# Mutating a nanobody against a CHAP domain-containing protein

The target was a CHAP domain-containing protein from Pseudomonadota.

Target sequence: MADPINETAARIIAACESNWDAWKSDCSGFLKAVASDLGVLLQGNANAIGNYLENAADWQNLGTDKATAQMRANSGMLVVGSLNASGHGHVVVIVATDAAHVQPVGYWGRFGSVGRKNTTINYSWNNADLAQVKFYARTIF

Starting nanobody, numbered sequentially along the chain: EVQLVESGGGVVQPGGSLRLSCVASRIDISLLFPAWYRQTPGNQRDWLATIISSDLALYADSVKGRFTVSRDNAKNTVYLQMNSLRPEDTALYYCRDLRNNYWGQGTLVTVSS

Co-folded model of the target and the binder:
Amino acid sequence: MADPINETAARIIAACESNWDAWKSDCSGFLKAVASDLGVLLQGNANAIGNYLENAADWQNLGTDKATAQMRANSGMLVVGSLNASGHGHVVVIVATDAAHVQPVGYWGRFGSVGRKNTTINYSWNNADLAQVKFYARTIF
Amino acid sequence: EVQLVESGGGVVQPGGSLRLSCVASRIDISLLFPAWYRQTPGNQRDWLATIISSDLALYADSVKGRFTVSRDNAKNTVYLQMNSLRPEDTALYYCRDLRNNYWGQGTLVTVSS
């Protein structure tokens, strides 16, 4: 069951596509560039961003609730999936989709490689890690 | 200066079809994120659809399944194919670029018997 999509959700996807070529090999860089285009400042690497989002007043902590993360993205909120790890963690932008998926849909860069665009986040983490991903949402505009 | 010019509006019976065009000048449409909006009398402009790439388009629930947005880079044109038109689709239809916030002047669609 797809959740309704609005204009702001479309603008978030446009920001992701605009930043893809420049940042597709840098997960935190991609997120920071997308956020900056949307008027949101994030700083540091993926672990630093995850630590910040956990307690940031402007961000709603969704825990591991994938369904709510997708609903917030469809409603036009900026939604981040985050998992800290030894060394460097990983972050993704969750985006709106009009199709039913088991996993949220996102865009991400990937350090040392190339991320993915407009696909489900099970391509971003293994199954054990995927269960631990935390989601955060905030309003924009 | 960059211009977006809509065309293809007209009068059509309920259940009919119409294809709108939006031609960009002085910028390549491949650099834009074209979107379609409409405005009914007494209301704000409503977002309808955005084409992100040849494989990715997003639609408002009110037009999903009936309207299709597409792009022809060689003709520097974006299209809105409107099928199964209803009287409530009567509106002034606008093309907008979400990246640079350019707007067209609009093209009128009237759906009536």

All structures and binding changes here came from computational modelling of the interface, and none was measured.

## F33L

Replacing F33 in the binder's CDR1 with leucine raised predicted affinity. The phenylalanine had rested against target A14 and E17, whereas leucine met R11 and A14, further back along the same helix. Its neighbours adjusted too: binder I52 traded target E17 for A10, L56 traded N118 for E17, L58 picked up A9, and W47 lost A10. The gain may have reflected this wider repacking around a smaller, still hydrophobic side chain. The variant became the parent sequence.

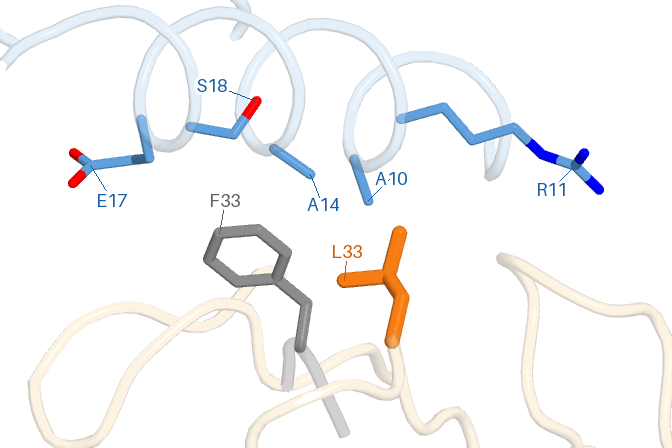
F33L beside target A10, R11, A14, E17 and S18, with the old side chain gray, the new one orange and target residues blue. Each close-up shows one of several predicted models, with close polar atoms joined by dashes; the text counts only contacts that most of the models share.

## R99K

Predicted binding was essentially unchanged by R99K in CDR3. The arginine had only grazed target A14, and lysine made no lasting contact. Exchanging one long, positive side chain for another at the fringe of the interface probably gave the target little to notice. The parent sequence kept R99.

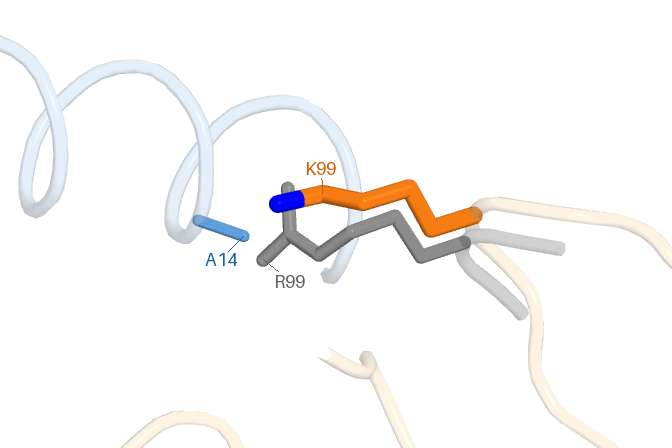
R99K shown with target A14.

## L56E and L98D

The variant combining L56E in CDR2 with L98D in CDR3 was far less likely to bind, by the model. Binder L56 had lain against target E17, and L98 against target R11. The new complex could not be placed reliably, so any explanation rests on the old contacts. Glutamate may have been repelled by E17, while aspartate, despite a charge that could suit R11, gave up leucine's nonpolar surface. Neither mutation was kept.

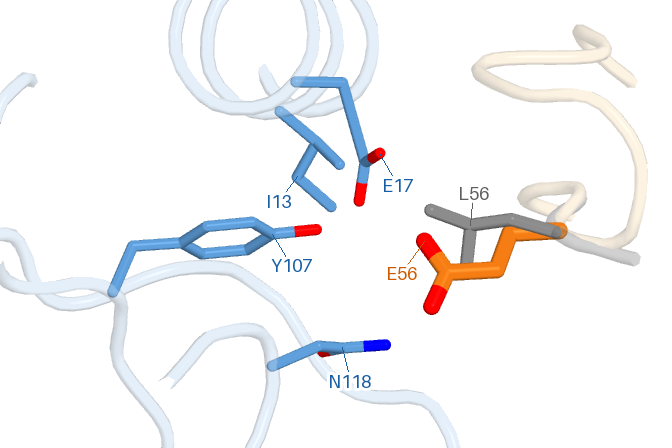
L56E laid onto the parent's pose, near target I13, E17, Y107 and N118.

## S53T and L98I

Together, S53T in CDR2 and L98I in CDR3 outperformed the parent sequence in silico. Binder S53 had had no consistent partner, but threonine, with its extra methyl group, reached target E17. Isoleucine preserved the packing against target R11 and added a backbone hydrogen bond to it. Elsewhere, binder K64 gained a salt bridge with target D98. Either mutation could have driven the improvement, and both were carried forward.

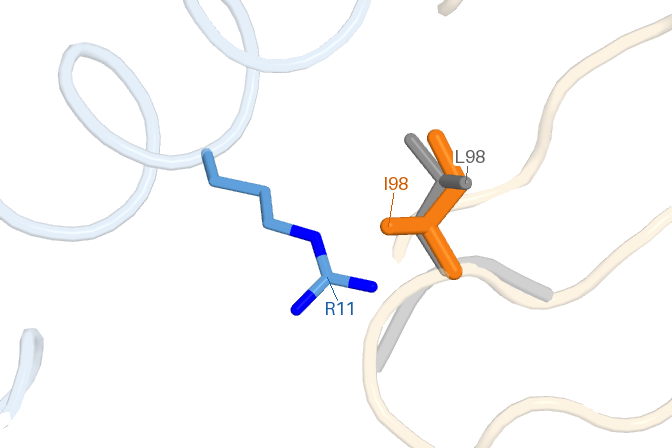
L98I next to target R11.

## I52T and I98Y

Predicted affinity fell sharply when I52T in CDR2 was paired with I98Y. Binder I52 had covered target A10, I13 and A14, a nonpolar patch on the helix, while I98 had engaged target R11. No dependable binding geometry emerged. Threonine may have been too small and polar for the patch, or tyrosine too bulky beside R11, and the pair was discarded.

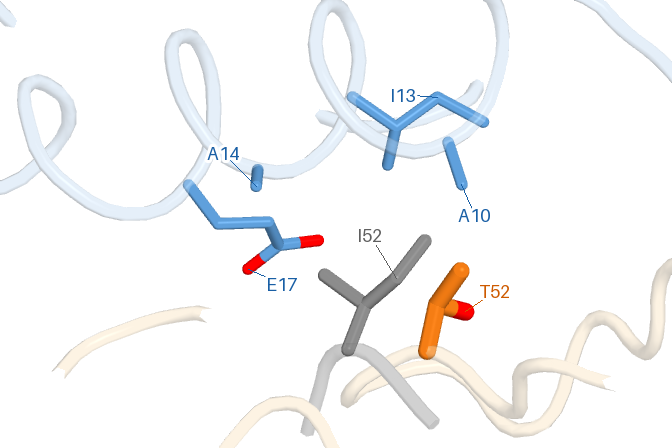
I52T with target A10, I13, A14 and E17.

## L33Q

With L33Q alone, the nanobody was predicted to bind much more weakly. Leucine had sat against target R11 and A14, and with glutamine the model could not settle on an arrangement of the two proteins. An amide is costly to remove from water, and the methyl group of A14 offers no hydrogen bond in return, which suggests that binder position 33 needed a hydrophobic surface. The parent sequence was retained.

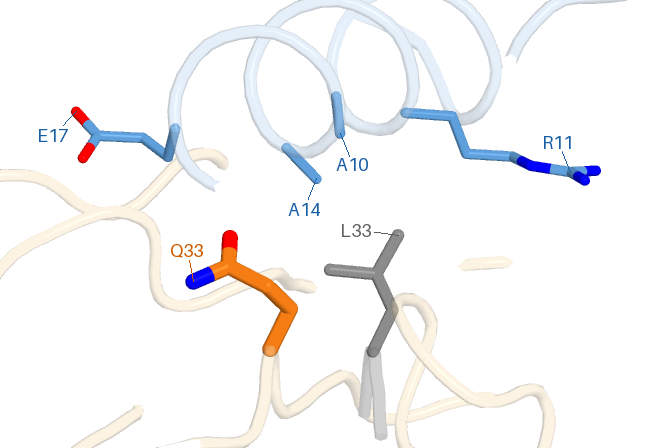
L33Q alongside target A10, R11, A14 and E17.

## I52K and L58D

The CDR2 mutations I52K and L58D underperformed by a wide margin in silico. In the parent, I52 had contacted target A10, I13 and A14, and L58 had spanned target I5, A9, A10 and I13. The variant's placement was too uncertain to read contacts from. All those former partners are nonpolar, so burying uncompensated charge was a likely problem, although the share due to each mutation was unknown. Both were dropped.

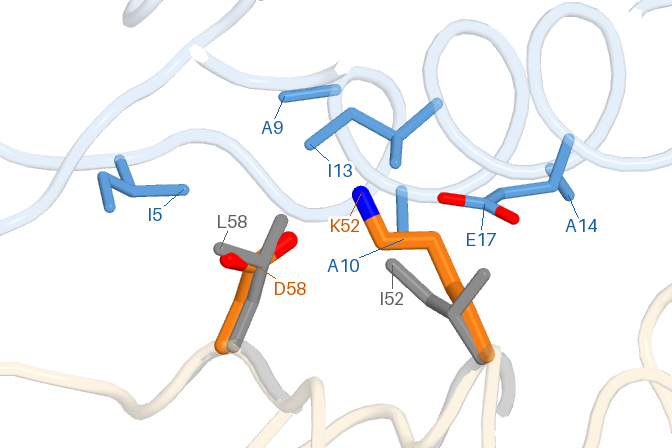
L58D and I52K superimposed on the parent's pose, with target I5, A9, A10, I13, A14 and E17.

## L33F and N101P

Restoring phenylalanine through L33F, along with N101P in CDR3, gave a better predicted binder. The ring lay across target A14, E17 and S18 and no longer met R11. Binder W47 gained target N6 and A10, and I52 shifted from A10 to E17, while binder T50 and L56 lost their packing on A10 and E17, respectively.

Neither asparagine nor proline at binder position 101 touched the target consistently. Since leucine had earlier beaten phenylalanine, the contacts alone did not explain this result. Proline might have stiffened CDR3 or changed which residue fitted at 33, but it was not tested separately. The double mutant became the parent sequence.

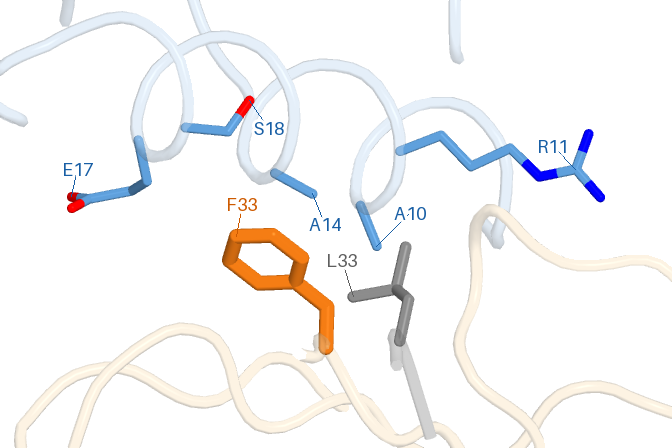
L33F among target A10, R11, A14, E17 and S18.

## F33E and I52Q

A much poorer predicted binder resulted from F33E with I52Q. Between them, binder F33 and I52 had covered target I13, A14, E17 and S18, and the model found no convincing complex once they were replaced. Both mutations put polar groups where hydrophobic ones had been, and the glutamate may also have been repelled by target E17. The parent sequence stayed as it was.

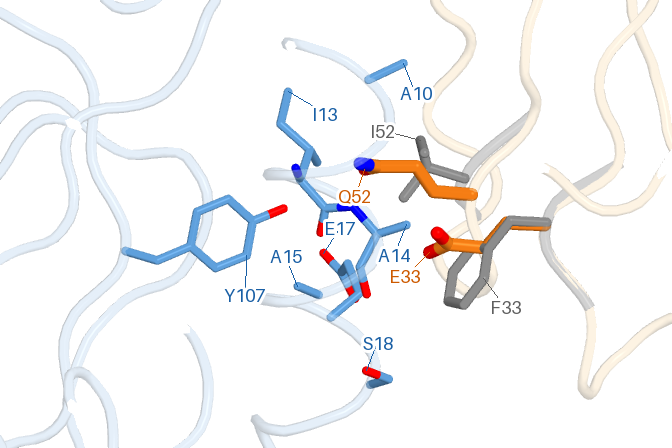
I52Q and F33E overlaid on the parent's pose, with target A10, I13, A14, A15, E17, S18 and Y107.

## T53N and I98L

T53N plus I98L performed about as well as the parent sequence in silico. In this parent, binder T53 only brushed target E17, and asparagine did the same. Leucine reproduced isoleucine's packing against target E7, A10 and R11. The preserved contacts fitted the flat result, and the mutations were not adopted.

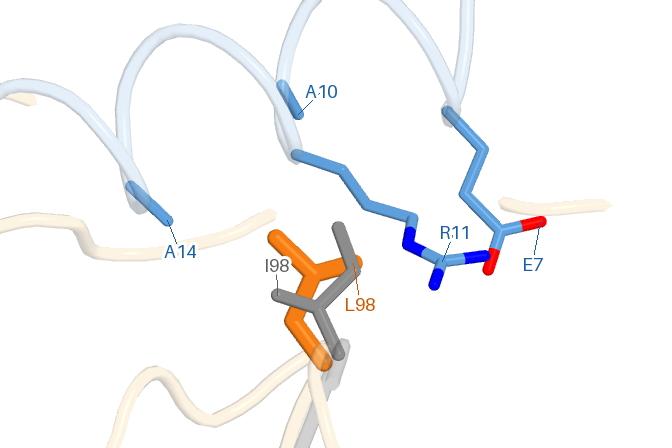
I98L, from the double mutant, with target E7, A10, R11 and A14.

## F33Y

Adding a hydroxyl through F33Y left predicted affinity about level. Tyrosine kept the ring's contacts with target A14, E17 and S18 and formed a hydrogen bond to the S18 backbone. That bond may simply have replaced one with water, bringing little net benefit. F33 remained in the parent sequence.

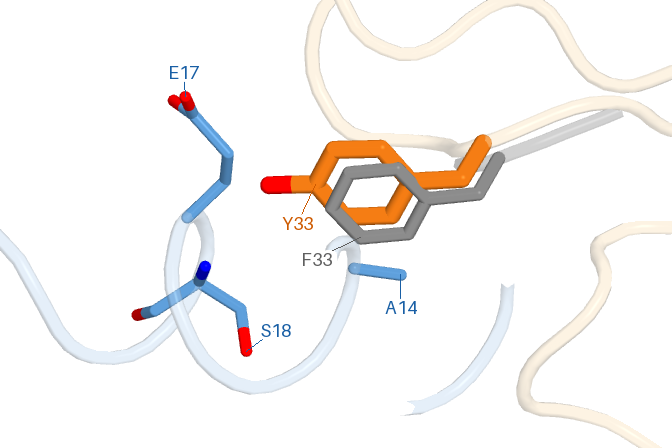
F33Y against target A14, E17 and S18.

## I98L

On its own, I98L made no appreciable difference to predicted binding. Both isomers nestled against target E7, A10 and R11, so the branching of the side chain seemed unimportant here. This hinted that S53T had contributed to the earlier gain with L98I, though the surrounding sequence had since changed. The binder kept I98.

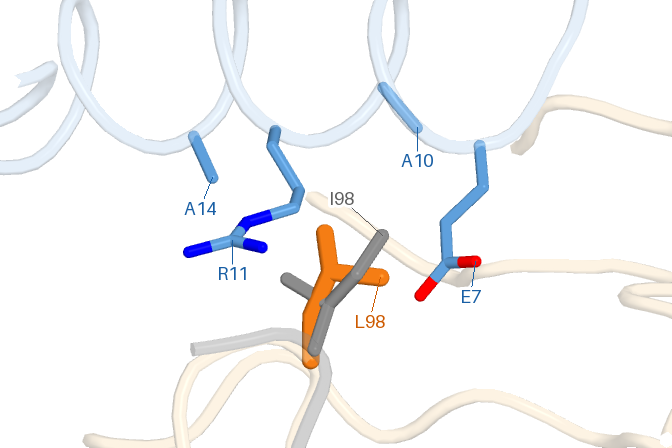
The single mutation I98L near target E7, A10, R11 and A14.

## F33L and T53R

Combining F33L with T53R caused a large drop in predicted affinity. Leucine held only target A14, giving up the ring's contacts with E17 and S18. Arginine packed against target E17 and formed a salt bridge with it, where threonine had hardly reached. Binder W47 and I98 both lost target A10, while T50 gained it.

F33L had helped in the starting sequence, so leucine was not inherently unsuitable. The bulky arginine may have disturbed the fit, or leucine may have suited this background less well. Either way, a new salt bridge did not ensure an improvement, and the variant was set aside.

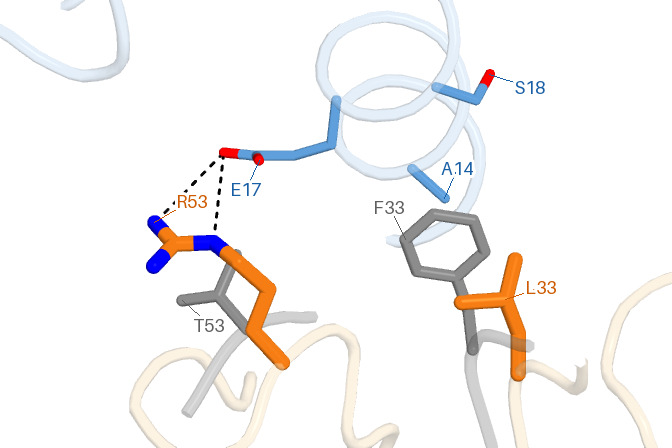
F33L and T53R with target A14, E17 and S18.

## L56T

The L56T variant was predicted to bind more weakly. Binder L56 had made glancing contact with target I13, Y107 and N118, and the shorter, more polar threonine retained only a light touch on N118. Even loose hydrophobic cover at the rim may therefore have been useful. The parent sequence kept leucine.

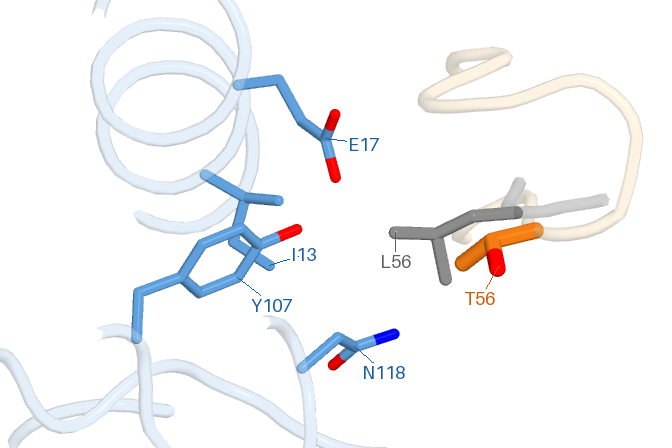
L56T near target I13, E17, Y107 and N118.

## I52F

By the model, I52F was about as likely to bind as the parent sequence. Phenylalanine kept isoleucine's contacts with target I13 and A14 and exchanged E17 for A10, while binder K64 gained packing against target D98. The patch apparently accepted a larger hydrophobic group without rewarding it, and the mutation was not carried forward.

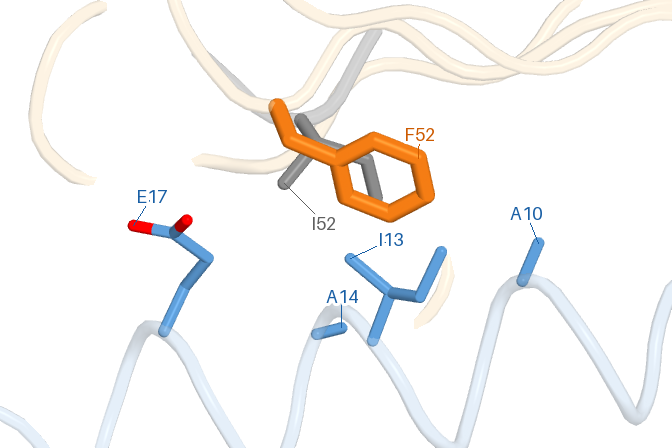
I52F beside target A10, I13, A14 and E17.

## The resulting design

The best design overall carried S53T, L98I and N101P, with position 33 back at its original phenylalanine. It was predicted to bind far more tightly than the starting nanobody, and its interface was modelled with confidence.

Final sequence: EVQLVESGGGVVQPGGSLRLSCVASRIDISLLFPAWYRQTPGNQRDWLATIITSDLALYADSVKGRFTVSRDNAKNTVYLQMNSLRPEDTALYYCRDIRNPYWGQGTLVTVSS

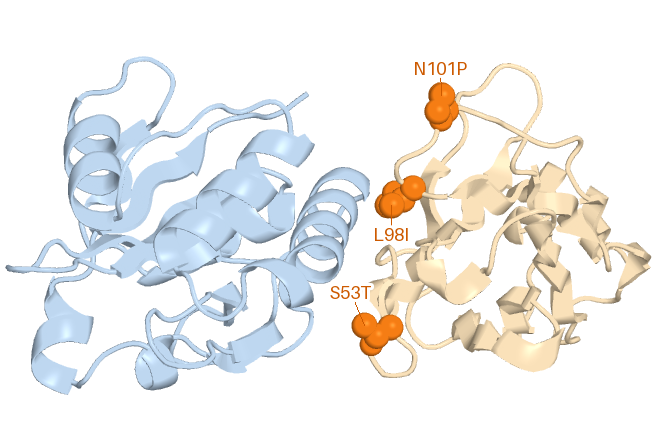
The final complex, with the target pale blue, the binder pale orange and side chains that differ from the start as orange spheres.

## What this target wants from a binder

The predictions favored hydrophobic cover over the target helix face formed by A10, I13 and A14, supplied by binder positions 33, 52, 58 and 98. Phenylalanine and tyrosine were comparable at 33, while leucine's value seemed to depend on context. Isoleucine or phenylalanine suited 52, leucine served at 58, and isoleucine or leucine suited 98. At the rim, leucine was preferred to threonine at 56. Threonine at 53 and proline at 101 arrived in successful pairs, so their individual benefits remained unproven.

Other binder residues supported the final interface but were never varied. Y37 hydrogen-bonded to target E7, R96 formed a salt bridge with that same glutamate, W47 lay over target I5, N6, E7 and A10, and D61 met target P4.

The predictions argued against replacing the hydrophobic contacts with charged or strongly polar side chains. That evidence was direct at binder positions 33 and 56, and came only from paired mutations at 52, 58 and 98. Tyrosine at 98 and arginine at 53 also appeared only in variants that fared badly. Overall, the model favored keeping the nonpolar packing intact over adding a hydrogen bond or salt bridge at its edge.